The target is a putative ATP-dependent RNA helicase from Ecdysozoa, possibly a single domain of it: MGKTAVFVLATLQQLDPVDGQVSVLVMCHTRELAFQISKEYERFSKYLPSVRVGVFFGGMNISNDEKLLKSSCPHVVVATPGRALALVRSRKLQLKHIKHFVLDECDKMLEQLDMRRDVQEIFRNTPHEKQVMMFSATLSKDIRPVCLKFMQDVITPNSLHPSHTTPPLGQPASLSRSPASVLRG

The starting design is a 63-residue minibinder: MSKFSKALLEFLQEILDIVEDAQRKGYNVRVAVIVVDEDDDEDTLGAALRELRSWMRRWRRRR

The two are predicted to dock like this:
Amino acid sequence: MGKTAVFVLATLQQLDPVDGQVSVLVMCHTRELAFQISKEYERFSKYLPSVRVGVFFGGMNISNDEKLLKSSCPHVVVATPGRALALVRSRKLQLKHIKHFVLDECDKMLEQLDMRRDVQEIFRNTPHEKQVMMFSATLSKDIRPVCLKFMQDVITPNSLHPSHTTPPLGQPASLSRSPASVLRG
Amino acid sequence: MSKFSKALLEFLQEILDIVEDAQRKGYNVRVAVIVVDEDDDEDTLGAALRELRSWMRRWRRRR
């Protein structure tokens, strides 16, 4: 399982596909990464009927993206910021049903000021009610206090510290038997 | 603080300001930062997935 599978599996488990509605938006900084992510979504979604995945990035004719959005609107969009924003501004990509907003490799994406501004504008076009997931290879000591002050959770799996790993046995695991937990296995 | 950390901090601050305003208005919005690397082993990635699934289920439950 690669690192991409973490958010692919997690978001697919929560996805309730509705025709004509984009509910998952994944942002990444390169065309190659966008393509890789879209392939992971396709691979895992073949066991989930009717889930459609769209991938949008610059360097290709935007009219193809627009036709796909009109005729076969994906439930999951994987995109680079510039192309996604162009599609949002032209009203071809509508984000009003987004439930999950994912930033992959956000440390690399945010190095580029244009991408940072593009992502901020895209984010402002999503609903208030949603889950936001930011994936990074690093979390510096300078960033951790900001995360703790403003955010609900920081997930750092490379630590074996009890507060950062799976919960102690028994407590959340018993809740995992709800109808949604059947998909967890 | 590296330039990468500063840029990430500024972006996080801007996003979190928007999220905090939405939360003050009563909207159910949640944010997680997940620290994973391509070199992490399968056990580490599996733990991240379990934690993320638990976090996402809490949002759905609280709607």

The binder's central strand pairs with the target's strand from Lys130 to Ser136. Its first helix lies over a largely hydrophobic target surface including Leu110, Phe123 and Phe150, and its second lies against target Val6, Ala10 and Met133. All structures and binding outcomes here are computational estimates, and none has been measured.

Each mutant is compared with the reference, the best design so far, initially the starting one. Swapped residues belong to the binder, and their partners to the target.

Problem: A mutant has methionine in place of Val29, glutamate in place of Val31 and alanine in place of Ile34, all on the strand. Val29 grazes His128, Val31 rests on Val132, and Ile34 packs against Met133 and Phe135. What happens?

Solution: The swaps are predicted to be severely damaging, and no reliable pose emerges. Putting a charge in a hydrophobic spot and trimming a packed side chain are both plausible causes.

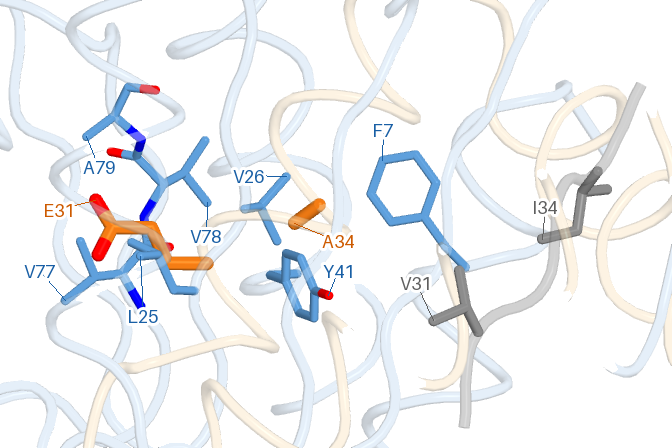
Glutamate in place of Val31 and alanine in place of Ile34, overlaid on the earlier pose, with old side chains gray, new ones orange and target residues, including Phe7, Leu25 and Val26, blue. Throughout, dashed lines are the polar contacts of just the one model drawn; the discussion ignores those that don't recur across predictions.

Problem: What follows from isoleucine in place of Phe11, tryptophan in place of Tyr27 and valine in place of Trp59? Phe11 nestles among Leu103, Leu110, Arg116, Val119, Gln120 and Met134. Tyr27 touches His128 and Glu129, and Trp59 covers Lys99, Lys130 and Gln131.

Solution: The modelled interaction gets much weaker, and the binder cannot be placed with confidence. Isoleucine may underfill the Phe11 pocket, though the other swaps could contribute.

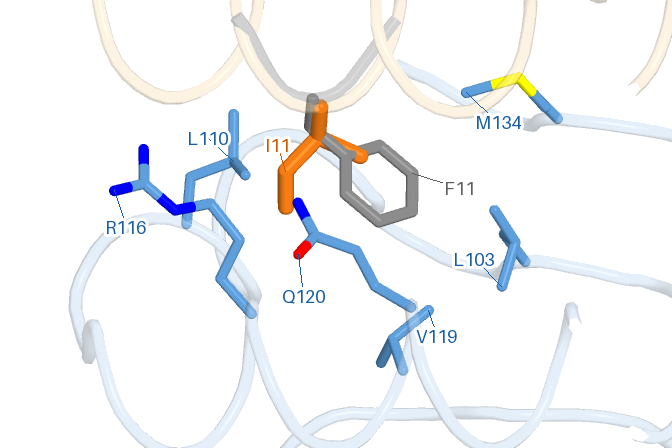
Isoleucine in place of Phe11, with target Leu103, Leu110, Val119 and Met134.

Problem: Arg60, near the end of the second helix, hydrogen-bonds to Gln14. How does histidine fare in its place?

Solution: It is predicted to be tolerated, and the reference stays. His60 makes no lasting target contact, suggesting that this peripheral bond matters little.

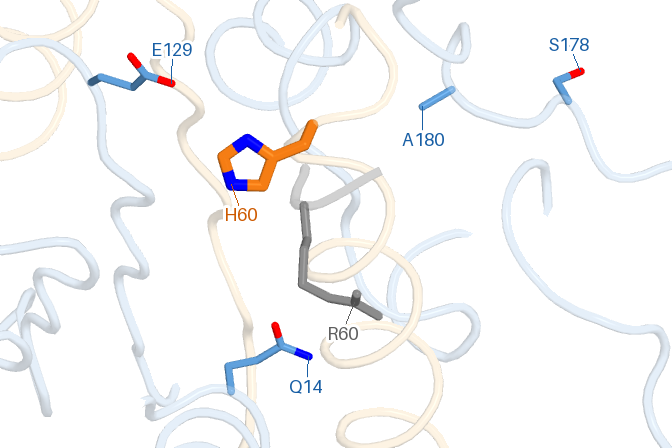
Histidine in place of Arg60, with target Gln14 and Glu129.

Problem: Early in the first helix, Phe4 leans on Glu111. What does glycine in its place do?

Solution: The predicted effect is positive, making this mutant the reference. Gly4 only brushes Asp107 and Glu111, while binder Lys3 now reaches Glu111 and binder Leu8 meets Cys106. Removing a bulky ring from an acidic patch may let the helix settle.

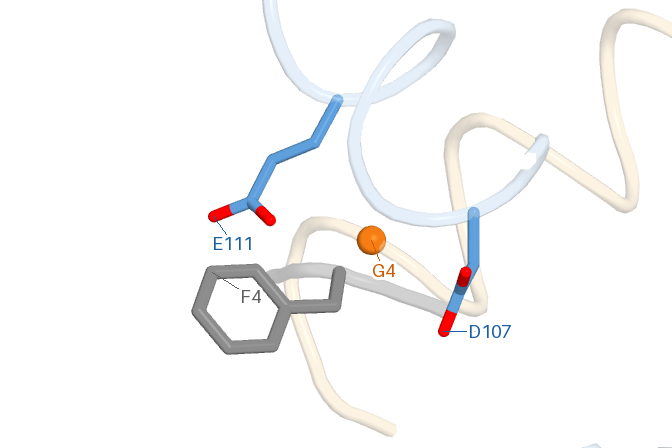
Glycine in place of Phe4, with target Asp107 and Glu111.

Problem: Asp37, in the loop after the strand, lightly touches target Lys3 and Ala137. What about proline in its place?

Solution: This mutant is expected to be a weaker binder and is dropped. Pro37 grazes only Ala137. Some contacts appear elsewhere, but binder Leu45 loses target Met1 and Val6, so a stiffer loop may be displacing the second helix.

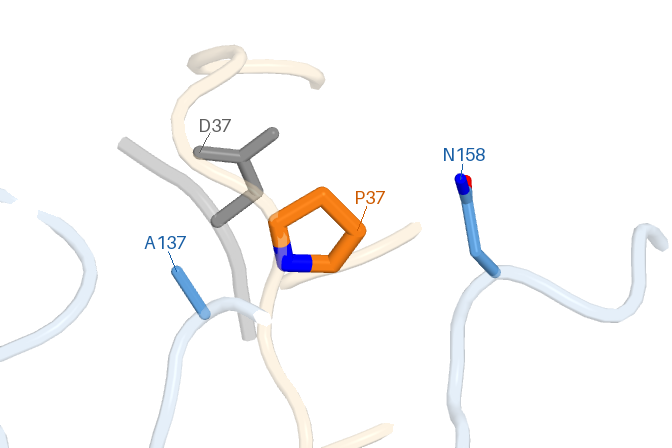
Proline in place of Asp37, with target Ala137 and Asn158.

Problem: Consider histidine in place of Arg30, leucine in place of Val36 and glutamine in place of Glu51. On the strand, Arg30 makes backbone bonds to Lys130 and Val132, and Val36 touches target Lys3. Glu51, in the second helix, meets Leu160. What is the result?

Solution: The combination is predicted to be advantageous and becomes the reference. His30 keeps the backbone bonds, Leu36 adds packing against Val6 and Phe135, and Gln51 lies on Ile155. Better hydrophobic filling by leucine is plausible, but no swap is tested alone.

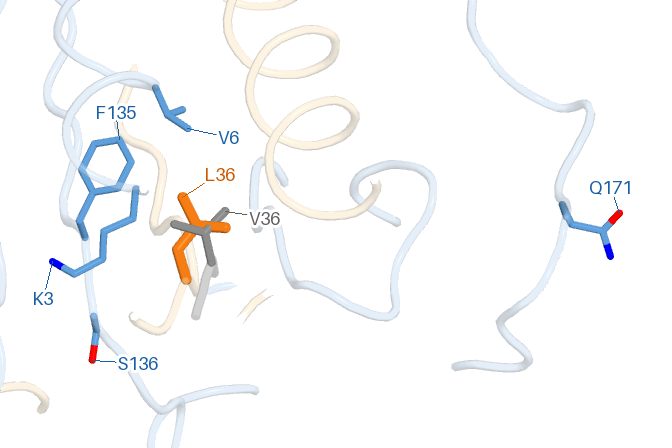
Leucine in place of Val36, with target Lys3, Val6, Phe135 and Ser136.

Problem: Take histidine in place of Met1, threonine in place of Tyr27 and threonine in place of Val29. Terminal Met1 grazes Asp142, loop residue Tyr27 rests on His128 and Glu129, and Val29 brushes His128 and Lys130. How does this compare?

Solution: The predicted effect is negative, so the reference holds. His1 remains marginal and Thr29 bonds to the backbone of His128, but Thr27 hardly reaches its partners. Losing the ring's packing, along with a backbone bond from binder Val33 to Asp153, may outweigh the gains.

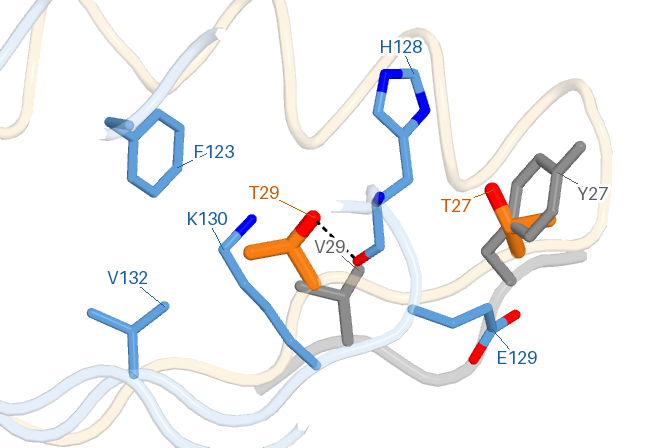
Threonines in place of Tyr27 and Val29, with target His128, Glu129 and Lys130.

Problem: A mutant carries proline in place of Asp17, leucine in place of Val33 and serine in place of Met56. Asp17, in the first helix, has no regular partner. Val33, on the strand, touches Met134 and Met151, and Met56, in the second helix, spans Ala10, Gln14, Gln131, Met133 and their neighbors. What is the effect?

Solution: The modelled interaction gets stronger, and all three swaps enter the reference. Pro17 makes no steady contact, Leu33 keeps valine's partners, and Ser56 hydrogen-bonds to Gln14 and Gln131. A hydroxyl may suit those amides, or leucine may fit more snugly, but the credit cannot be divided.

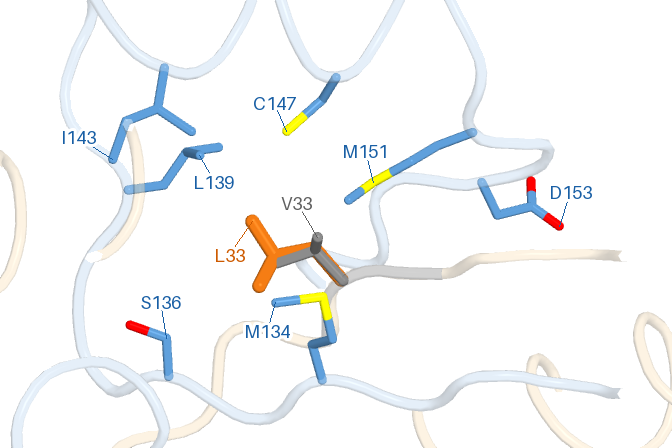
Leucine in place of Val33, with target Met134, Leu139 and Met151.

Problem: What comes of leucine in place of Gln13 in the first helix, with glutamate in place of Asp43 and aspartate in place of Thr44 in the second? Only Thr44 has steady partners, Pro157 and Asn158.

Solution: The predicted effect is neutral, and the swaps are not kept. Leu13 reaches Val146, Glu43 stays free, and Asp44 retains only Pro157. Small gains and losses may cancel.

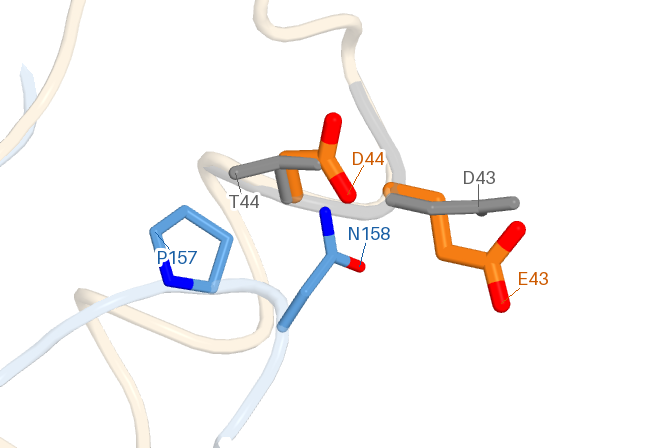
Glutamate in place of Asp43 and aspartate in place of Thr44, with the old binder overlaid on the new pose, beside target Pro157 and Asn158.

Problem: Loop residue Glu38 lies against target Lys3 and near the like-charged Glu105. How does aspartate do in its place?

Solution: The modelled interaction stays about the same, as does the choice of reference. Asp38 forms a salt bridge with Lys3 but remains near Glu105, whose repulsion may limit any benefit.

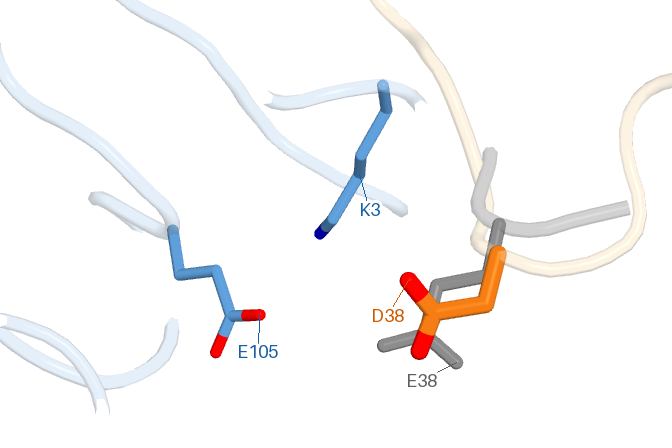
Aspartate in place of Glu38, with target Lys3 and Glu105.

Problem: Suppose there is aspartate in place of binder Lys3, leucine in place of Tyr27 and leucine in place of Arg60. Lys3, in the first helix, contacts Glu111, Tyr27 touches His128, and Arg60 now only grazes Gln14. What follows?

Solution: A far weaker binder is expected, and the mutant is discarded. Leu27 touches His128 and Glu129, and Leu60 stays marginal, but Asp3 sets a negative charge beside Glu111. That repulsion is the likeliest cause, though it is not isolated.

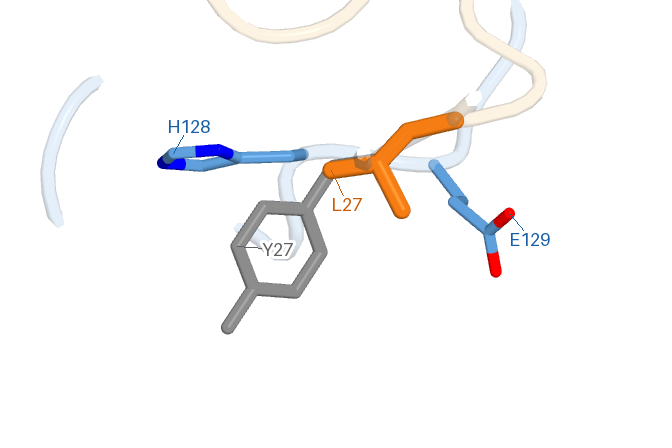
Leucine in place of Tyr27, with target His128 and Glu129.

Problem: What about histidine in place of Leu33, phenylalanine in place of Gln51 and leucine in place of Arg53? Leu33 touches Met134 and Met151 and makes backbone bonds to Asp153 and Ile155. In the second helix, Gln51 rests on Ile155 and Arg53 hydrogen-bonds to Gln13.

Solution: These swaps are predicted to be heavily damaging and are not kept. The pose shifts, and His33 bonds to Ser136 but loses Met151 and both backbone bonds. Phe51 moves to His161 and Pro162, while Leu53 packs near Gln13 without a hydrogen bond. A polar ring may fit poorly between the methionines, although any swap could share the blame.

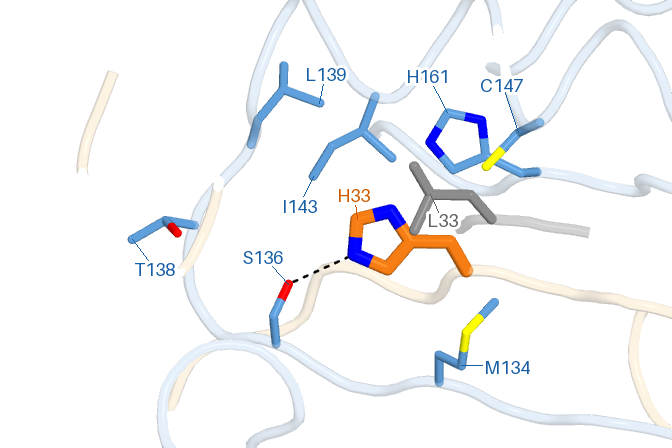
Histidine in place of Leu33, with target Met134, Ser136 and Leu139.

Problem: Ser5, in the first helix, skims Thr138, Ser140 and Ile143. What does aspartate in its place bring?

Solution: Little change is predicted, so the reference stands. Asp5 bonds to Ser140 and packs against Ile143, but nearby Asp142 may offset this through repulsion.

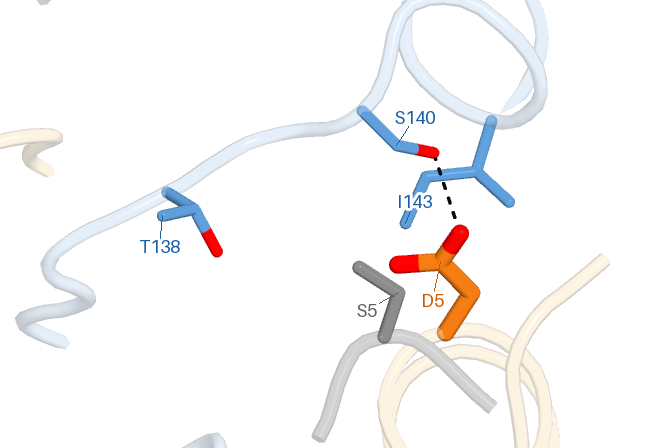
Aspartate in place of Ser5, with target Thr138, Ser140 and Ile143.

Problem: Midway along the first helix, Ile15 touches Phe123 and Phe150. How does valine compare in its place?

Solution: The modelled interaction weakens, and isoleucine stays. Val15 keeps Phe123 but loses Phe150, suggesting that it is too short to bridge the rings.

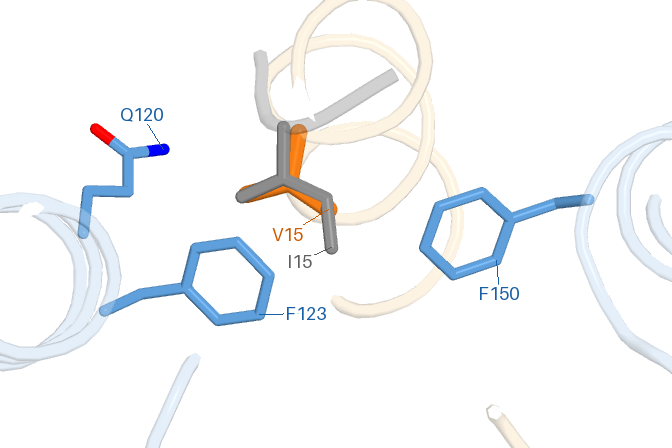
Valine in place of Ile15, with target Phe123 and Phe150.

Problem: Leu8, in the first helix, sits against Cys106 and Ile143. What happens with methionine in its place?

Solution: The swap is predicted to be tolerated but is not adopted. Met8 keeps both partners and adds Asp107 and Ser136, polar residues that may offer a hydrophobic chain little.

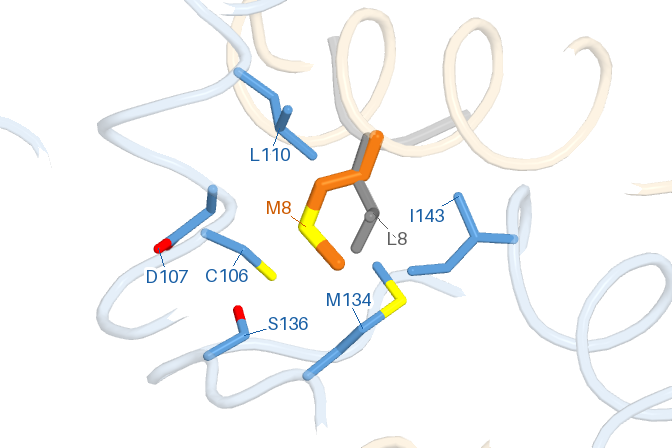
Methionine in place of Leu8, with target Cys106, Asp107, Ser136 and Ile143.

The best design overall carries Gly4, Pro17, His30, Leu33, Leu36, Gln51 and Ser56. It has a confidently modelled interface and is expected to be a much stronger binder than the starting design: MSKGSKALLEFLQEILPIVEDAQRKGYNVHVALIVLDEDDDEDTLGAALRQLRSWSRRWRRRR

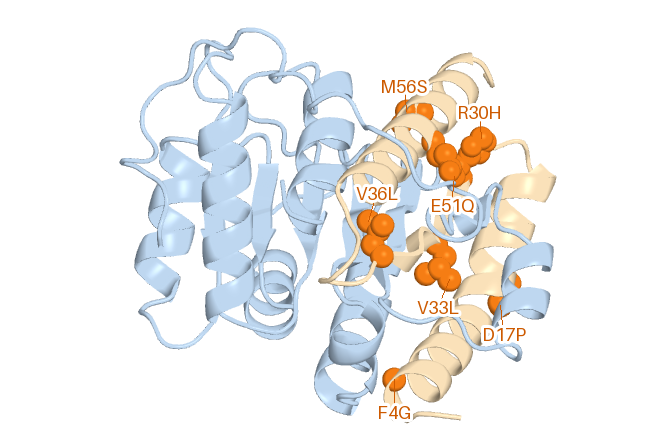
The final complex, with the target pale blue, the binder pale orange and side chains that differ from the start as orange spheres.

The predictions favor a binder strand that pairs with target Lys130 to Ser136 on one side and Gln152 to Ile155 on the other, with hydrophobic side chains at binder positions 31, 33, 34 and 36. In the first helix they favor isoleucine over valine at 15, glycine over phenylalanine at 4, and leucine or methionine at 8. On evidence from combined swaps only, they also favor keeping binder Phe11 in its pocket, Tyr27 on target His128 and Lys3 by target Glu111, with a small polar residue at 56 between target Gln14 and Gln131.

Binder positions 5, 38 and 60 appear to allow some variation. The predictions argue against proline at 37 and, less directly, against an acid at 3 or polar side chains at 31 and 33.